The target was Primosomal protein I from Enterobacterales.

Target sequence: MARIRTIKPEFWTDEDMAEVSEPACLLAIGLLNYADDEGYFNANPKLIKAAVFPIREPSVPIPVLIRELSNCGYLSMFSTPDGKHFGVITNFLKHQVVNKPKESKIKGLPIVPYEYGTDTVQVPLGMDQGSGK

Starting nanobody, numbered sequentially along the chain: QVQLVESGGGSVQPGESLRLSCQASGRSISDYSMAWYRQAPGKQRELVARILRSGRTLYGDSAWGRFTISRDNTRNTVYLQMTSLNVEDTAVYYCNGFPVPQDGPYRLEDYWGRGTQVTVSS

Computed backbone of the complex, before any changes:
């Protein structure tokens, strides 16, 4: 269930957030409502779309927006060994006041380090292999 | 489009240091978030370090404290200083660039170098 969250004034002056597009900034805010009380969320793009953009279509695909947010340090992304993708909002508890927080069901999962949106390439872009085609 | 070429890899013994370089051409890296990734045989690629346009650095989950990423925008080059290397650091190291969506034409997708091998063995 989505939660009411706060946006501190420091969100708007964060120089790391100046490195993301406006749609990514909007997603960053919407993820506050989507994430559990410890800032963890299922990073399935269909679930994110349903939670944050149920009506509008973002101008940039959700996986790219997530990539922007992880690149600037707003999100940390990871996978489980079965290939499911998750994320956590960095410093979520430092910036949110959560009354009677529920323990995350995601936090304790076995993880494999993973950069969302880059998992298709062992070989660099511009070679005949991988996502660079 | 940007092209990335890594250098500085090689074979070293545990405890030694290496400095990797990533030379960019085609575009200035000042428009990019730059990073080093690595991939050992049989393992998934993982983030080692990232440096933002602001100069802020992010390090992978290991938080090893042994590696330092830096950039020189005037030479269009990114570096990874590696110290106190151990056998687990053996991998192909890849340079990565991700465009910052401000001004100018860019694609919001990663650019990768071909990689440079680092081997740590006794």
């Amino acid at each position: 269930m989505a939660r009411i969250r706060t946006i501190k004034p420091e969100f708007w002056t964060d120089e790391d957030m100046a490195e993301v597009s406006e749609p990514a900034c909007l997603l960053a805010i919407g993820l506050l409502n989507y994430a559990d009380d410890e800032g963890y969320f299922n990073a399935n793009p269909k679930l994110i779309k349903a939670a944050v953009f149920p009506i509008r279509e973002p101008s940039v695909p959700i996986p790219v927006l997530i990539r922007e947010l992880s690149n600037c340090g707003y999100l940390s992304m990871f996978s489980t060994p079965d290939g499911k993708h998750f994320g956590v909002i960095t410093n979520f508890l430092k910036h949110q006041v959560v009354n009677k927080p529920k323990e995350s069901k995601i936090k304790g999962l076995p993880i494999v380090p993973y950069e969302y949106g880059t998992d298709t390439v062992q070989v660099p872009l511009g070679m005949d292999q991988g996502s660079g085609k | 489009q940007v092209q990335l070429v890594e250098s500085g890899g090689g074979s070293v013994q545990p405890g030694e240091s290496l400095r990797l370089s990533c030379q960019a051409s085609g575009r200035s890296i000042s428009d990019y978030s730059m990073a080093w990734y690595r991939q050992a045989p049989g393992k998934q690629r993982e983030l080692v370090a990232r440096i933002l346009r602001s100069g802020r650095t992010l390090y992978g989950d290991s938080a090893w404290g042994r590696f330092t990423i830096s950039r020189d925008n005037t030479r269009n080059t990114v570096y990874l200083q590696m110290t106190s290397l151990n056998v687990e650091d053996t991998a192909v190291y890849y340079c990565n660039g991700f465009p910052v969506p401000q001004d100018g034409p860019y694609r919001l997708e990663d650019y990768w170098g071909r990689g440079t091998q680092v081997t740590v063995s006794s």

All structures and binding effects described here came from computation rather than experiment.

## Design 1: N96R+F98H

The N96R+F98H change in CDR3 was predicted to hurt binding. N96 had grazed target R67, while F98 had rested against target R67, E68 and N71. The variant could not be placed reliably on the target. An arginine beside R67 may have been repelled, and histidine offered less nonpolar surface than phenylalanine, but the two effects could not be separated.

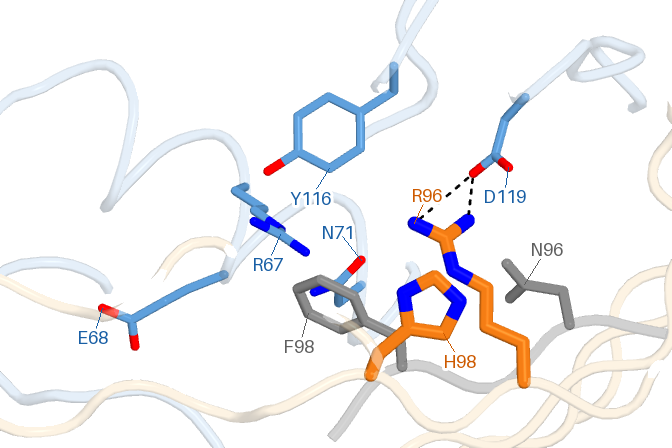
N96R+F98H near target R67, E68 and N71, with old side chains in gray, new ones in orange and target residues in blue. Dashes in these pictures mark polar contacts in a single prediction; some don't hold up in repeat predictions, and the text doesn't count them.

## Design 2: S33V

For S33V in CDR1, the computed result was a gain in binding over the parent sequence. Serine had only brushed target N71, whereas the bulkier valine settled against it, plausibly filling the space better. The nanobody also shifted, forming a salt bridge from its R50 to target E115 while its F98 lost contact with N71. S33V was carried forward.

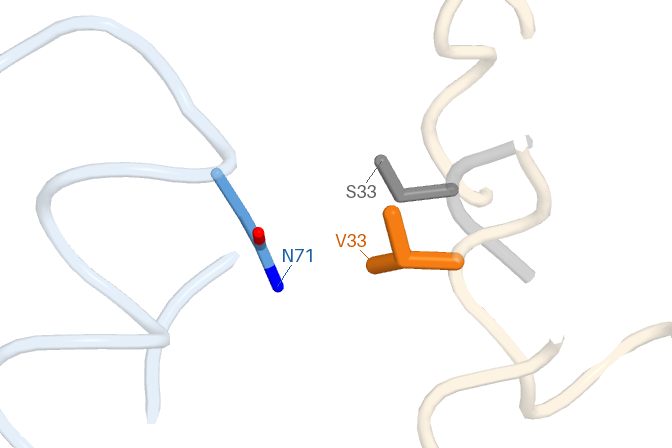
S33V beside target N71.

## Design 3: D110E

The D110E variant was expected to bind more weakly than the parent sequence. Both acids formed a salt bridge from CDR3 to target R67, but with glutamate the nanobody moved and its R53 lost a hydrogen bond to the backbone of target E19. Aspartate's shorter reach may have suited the spacing better, so keeping the charge was not enough.

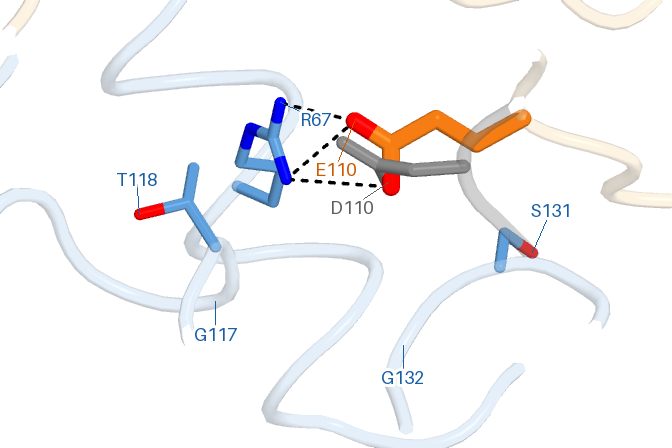
D110E with target R67, G117 and T118.

## Design 4: S54H+L58F

Benchmarked against the parent sequence, S54H+L58F in CDR2 ranked higher for predicted binding. S54 had hydrogen-bonded only to target E19. Histidine kept the backbone bond to E19, lay against the acidic patch of E15, D16 and E19, and hydrogen-bonded to E15 and D16. At position 58, phenylalanine extended leucine's contact with target C72 to G73.

Either ring could have helped by covering more surface, although the nanobody also shifted and its V33 left target N71. Both substitutions joined the parent sequence.

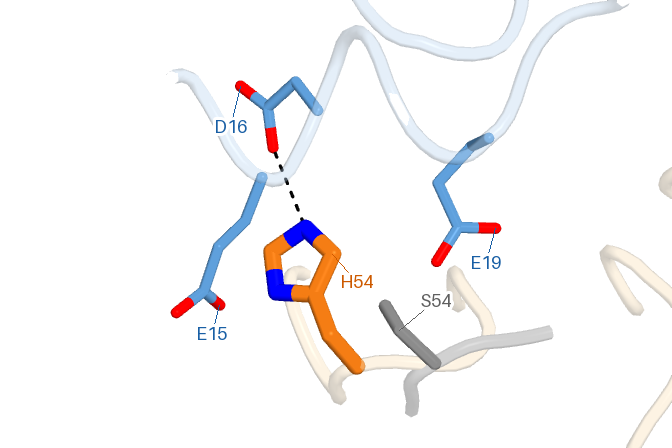
S54H with target E15, D16 and E19.

## Design 5: I29V

With I29V, modelled binding deteriorated. Neither side chain at this CDR1 position made lasting contact with the target. The nanobody nevertheless moved, losing hydrogen bonds from its Y37 to target R67 and from its H54 to target E15. Any effect was presumably indirect, and the contacts gave no clear cause.

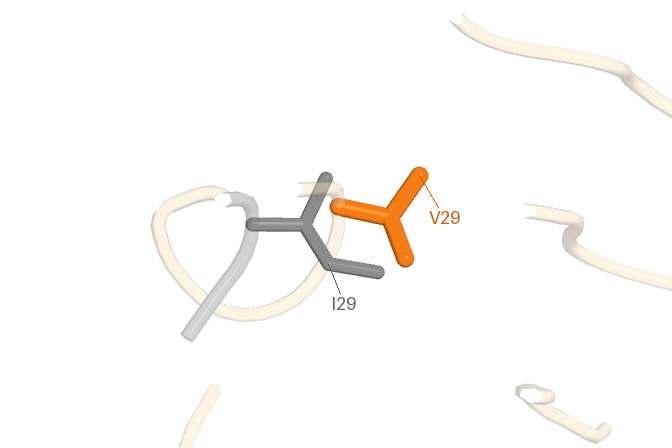
I29V, with no target residue near enough to be drawn.

## Design 6: R56K

Predicted affinity went down with R56K in CDR2. Arginine had both lain against target D16 and formed a salt bridge with it, whereas lysine kept only the bridge. Arginine's broad, flat guanidinium group probably fitted this spot better than lysine's small amino group. New contacts from the nanobody's Y106 and L108 evidently did not compensate.

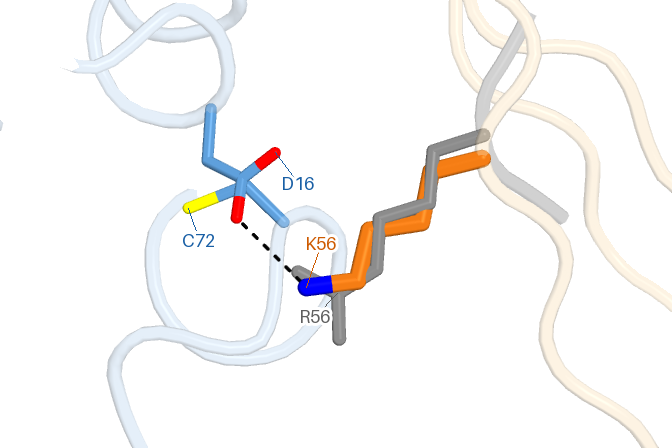
R56K with target D16 and C72.

## Design 7: V33I+F58K

The V33I+F58K change weakened computed binding. In CDR1, isoleucine reached target N71, which valine no longer touched in the parent sequence. In CDR2, lysine traded phenylalanine's contacts with target C72 and G73 for a salt bridge to D16. The ring may have been worth more than another charge pair at D16, but the isoleucine could also have been responsible.

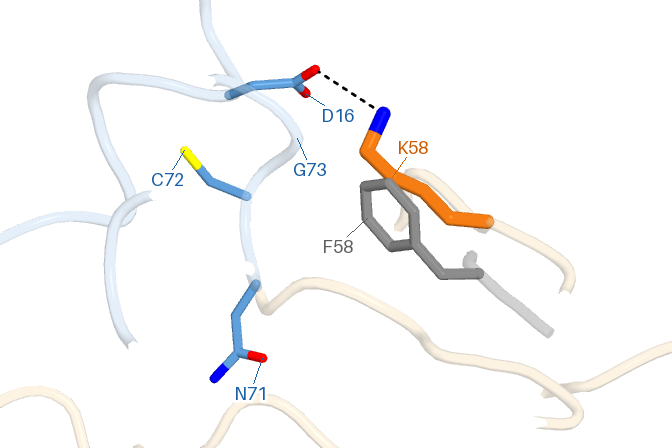
F58K with target D16, N71, C72 and G73.

## Design 8: H54D+R56H

For H54D+R56H, the prediction was a large loss of binding relative to the parent sequence. Aspartate kept the backbone hydrogen bond to target E19 but put a negative charge beside E15, D16 and E19, where histidine had fitted closely. At position 56, the salt bridge to target D16 gave way to a hydrogen bond. Together the substitutions added repulsion and removed attraction at an acidic surface, which likely explained the drop.

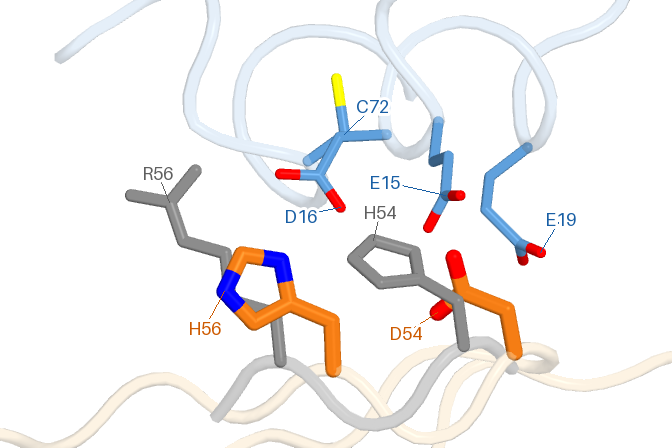
H54D+R56H with target E15, D16, E19 and C72.

## Design 9: L52Y

The L52Y variant was expected to bind far more weakly than the parent sequence. Leucine in CDR2 had nestled against target E19 and C72, and with tyrosine no dependable binding arrangement emerged. The long, rigid ring was probably too large for that space.

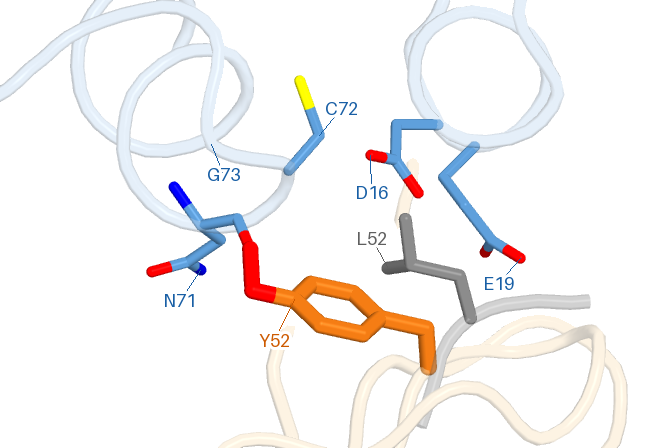
L52Y with target D16, E19, N71 and C72.

## Design 10: P99A

Compared with the parent sequence, P99A ranked higher for predicted binding. Neither residue held a contact with the target, but replacing proline frees the backbone, which may have let CDR3 settle differently. In the shifted complex, the nanobody's N96 hydrogen-bonded to target R67 and its V100 met target S21 and E68. The bonds from its Y37 to R67 and its H54 to target E15 disappeared, so neither seemed essential. P99A was carried forward.

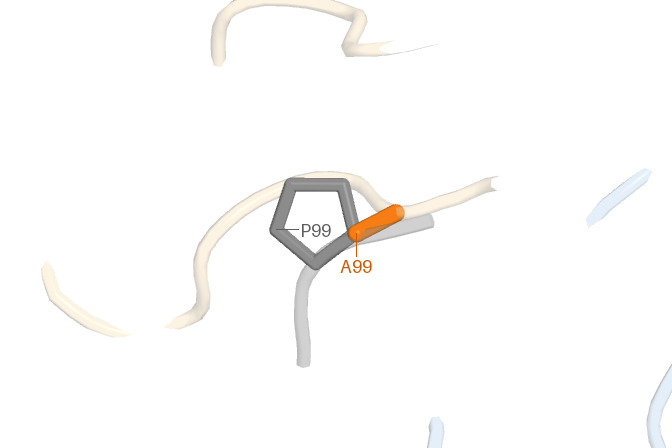
P99A, with no target residue in drawing range.

## Design 11: I29V

When I29V was tried on the parent sequence that now carried A99, modelled binding stayed about the same. Position 29 again made no lasting target contact. The earlier penalty therefore seemed to depend on the surrounding sequence, or on uncertainty in the prediction. Isoleucine was retained.

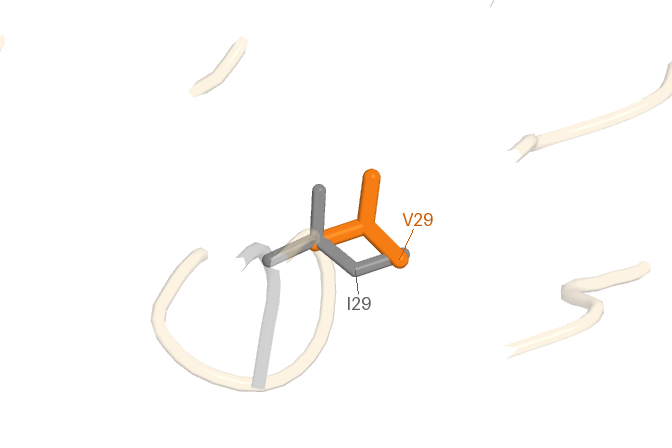
I29V, with no target residue close enough to show.

## Design 12: R53F+D110L

Predicted affinity fell sharply with R53F+D110L. In CDR2, R53 had gripped target E19 through hydrogen bonds, close contact and a salt bridge, while D110 in CDR3 had paired with target R67. Nonpolar side chains could supply neither charge pair, and the variant had no credible placement on the target. How much each substitution cost was unresolved.

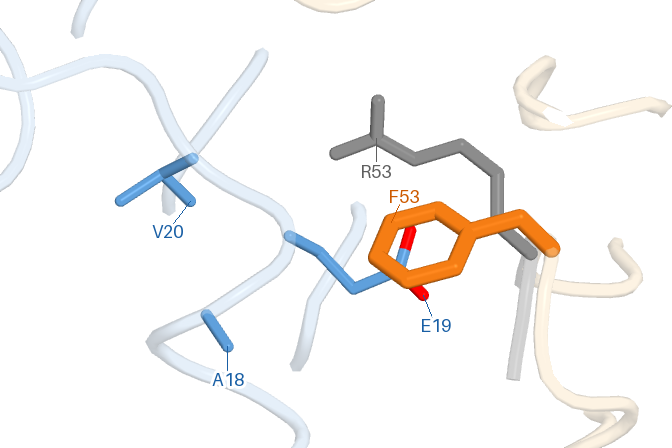
R53F, laid onto the parent's pose, with target A18, E19 and V20.

## Design 13: R50Y

The R50Y change in CDR2 was predicted to hurt binding severely. Tyrosine preserved arginine's contact and hydrogen bond with target N71, but turned the salt bridge with target E115 into a neutral hydrogen bond. The nanobody shifted, and its H54 no longer lay against target D16. This site apparently needed arginine's charge, its flexibility or both.

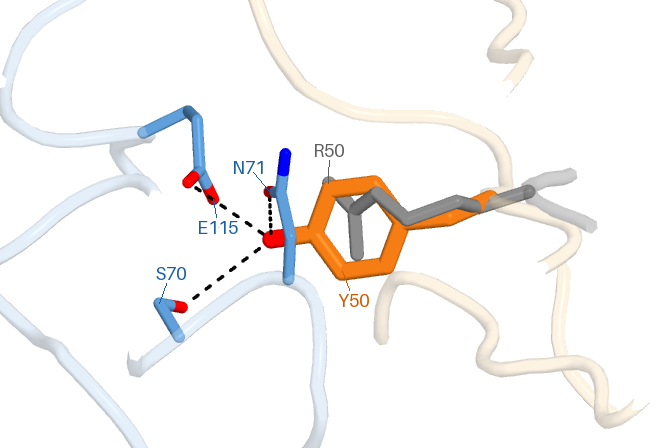
R50Y with target S70, N71 and E115.

## Design 14: D110G

For D110G, the computed result was a large loss of binding against the parent sequence. Glycine had no side chain to pair with target R67, and the nanobody's Q102 also lost its hydrogen bond to the backbone of target A18. New bonds from CDR2 did not make up the difference. The salt bridge was probably an anchor, though glycine may also have loosened CDR3.

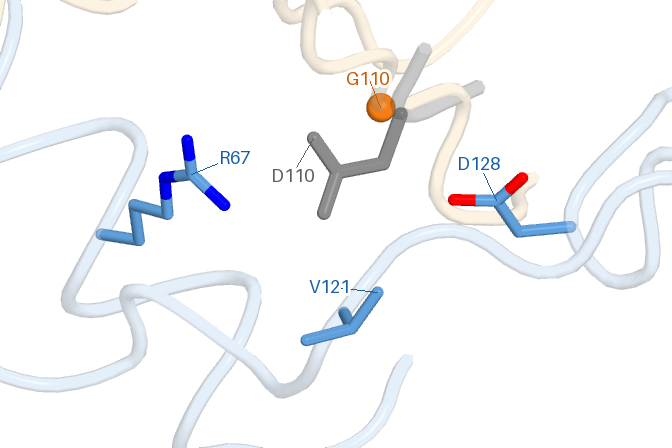
D110G with target R67, V121 and D128.

## Design 15: L52N

The L52N variant was expected to bind much more weakly than the parent sequence. Asparagine hydrogen-bonded to target D16 but gave up leucine's contacts with E19 and C72. As the nanobody moved, its R53 lost a backbone bond to E19 and its H54 came away from D16. A nonpolar side chain here seemed to help seat the neighboring CDR2 residues.

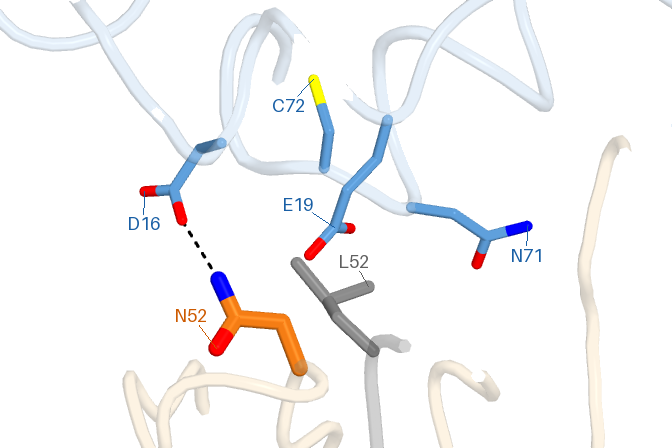
L52N with target D16, E19, N71 and C72.

## Design 16: H54S+F58Y

Set against the parent sequence, H54S+F58Y ranked lower for predicted binding. Serine kept only the backbone bond to target E19, surrendering histidine's coverage of the acidic patch. Tyrosine still covered target C72 and G73 and added a hydrogen bond to the C72 backbone. The contacts pointed to the missing histidine as the likelier cause, although neither substitution was tested alone.

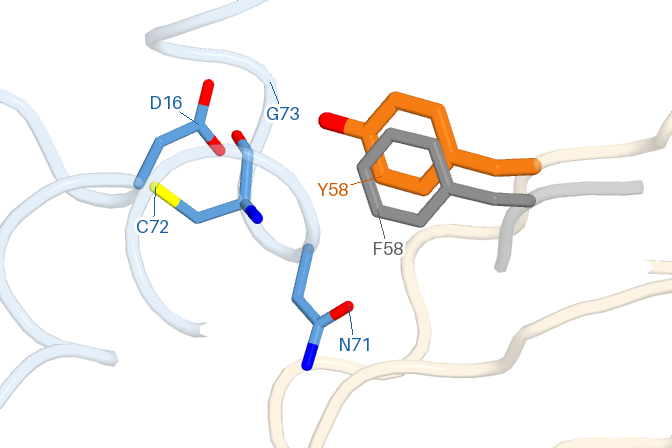
F58Y with target D16, N71, C72 and G73.

## Design 17: L52I

With L52I, modelled binding was essentially unchanged. Isoleucine kept the contact with target E19 and lost the one with C72, while a shift brought the nanobody's V33 back against target N71. Unlike tyrosine and asparagine, it matched leucine in both size and nonpolar character, which probably explained the tolerance. Leucine was retained.

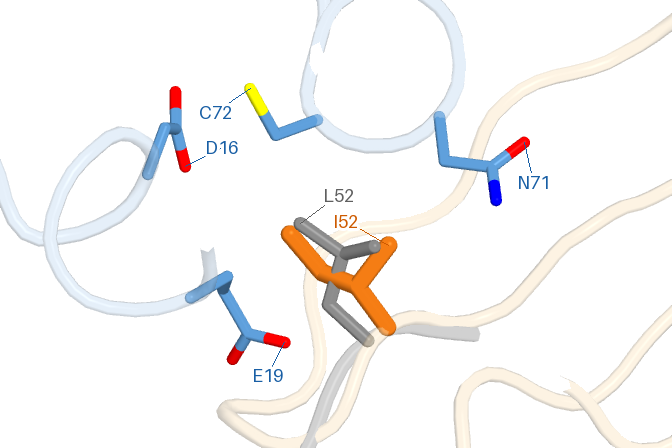
L52I with target D16, E19, N71 and C72.

## The resulting nanobody

The best was design 10, carrying S33V+S54H+L58F+P99A. It was predicted to bind far better than the starting nanobody, with a confidently modelled interface.

Final sequence: QVQLVESGGGSVQPGESLRLSCQASGRSISDYVMAWYRQAPGKQRELVARILRHGRTFYGDSAWGRFTISRDNTRNTVYLQMTSLNVEDTAVYYCNGFAVPQDGPYRLEDYWGRGTQVTVSS

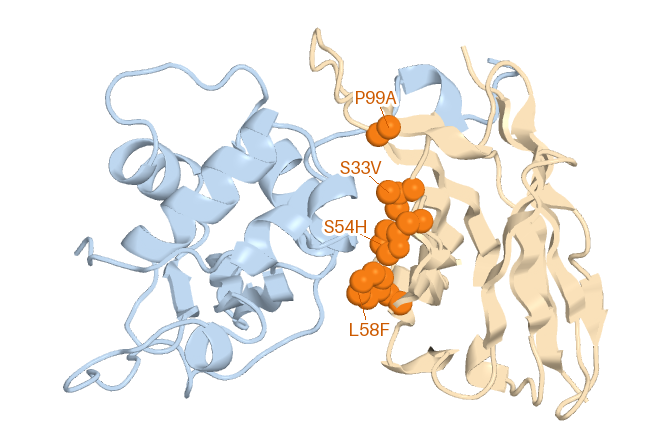
The final complex, with the target in pale blue, the nanobody in pale orange and the substituted side chains as orange spheres.

## What the predictions favored

The predictions favored a CDR2 that met the target's acidic residues with arginines: R50 at E115, R56 at D16 and, on less direct evidence, R53 at E19. They also favored a leucine-sized nonpolar side chain at binder position 52. As a pair, H54 over the acidic patch and F58 over target C72 and G73 did better than the combinations tried in their place.

In CDR3, aspartate was preferred at position 110 opposite target R67, and alanine over proline at 99. N96 and F98 lined the same target helix and were best left in place as a pair. In CDR1, valine outperformed serine at position 33.

The predictions argued against aromatic bulk or a polar amide at 52, lengthening or removing the acid at 110, and replacing the CDR2 arginines, even with lysine at 56. Designs that put like charges beside the acidic patch or target R67 also fared poorly, though each carried a second substitution.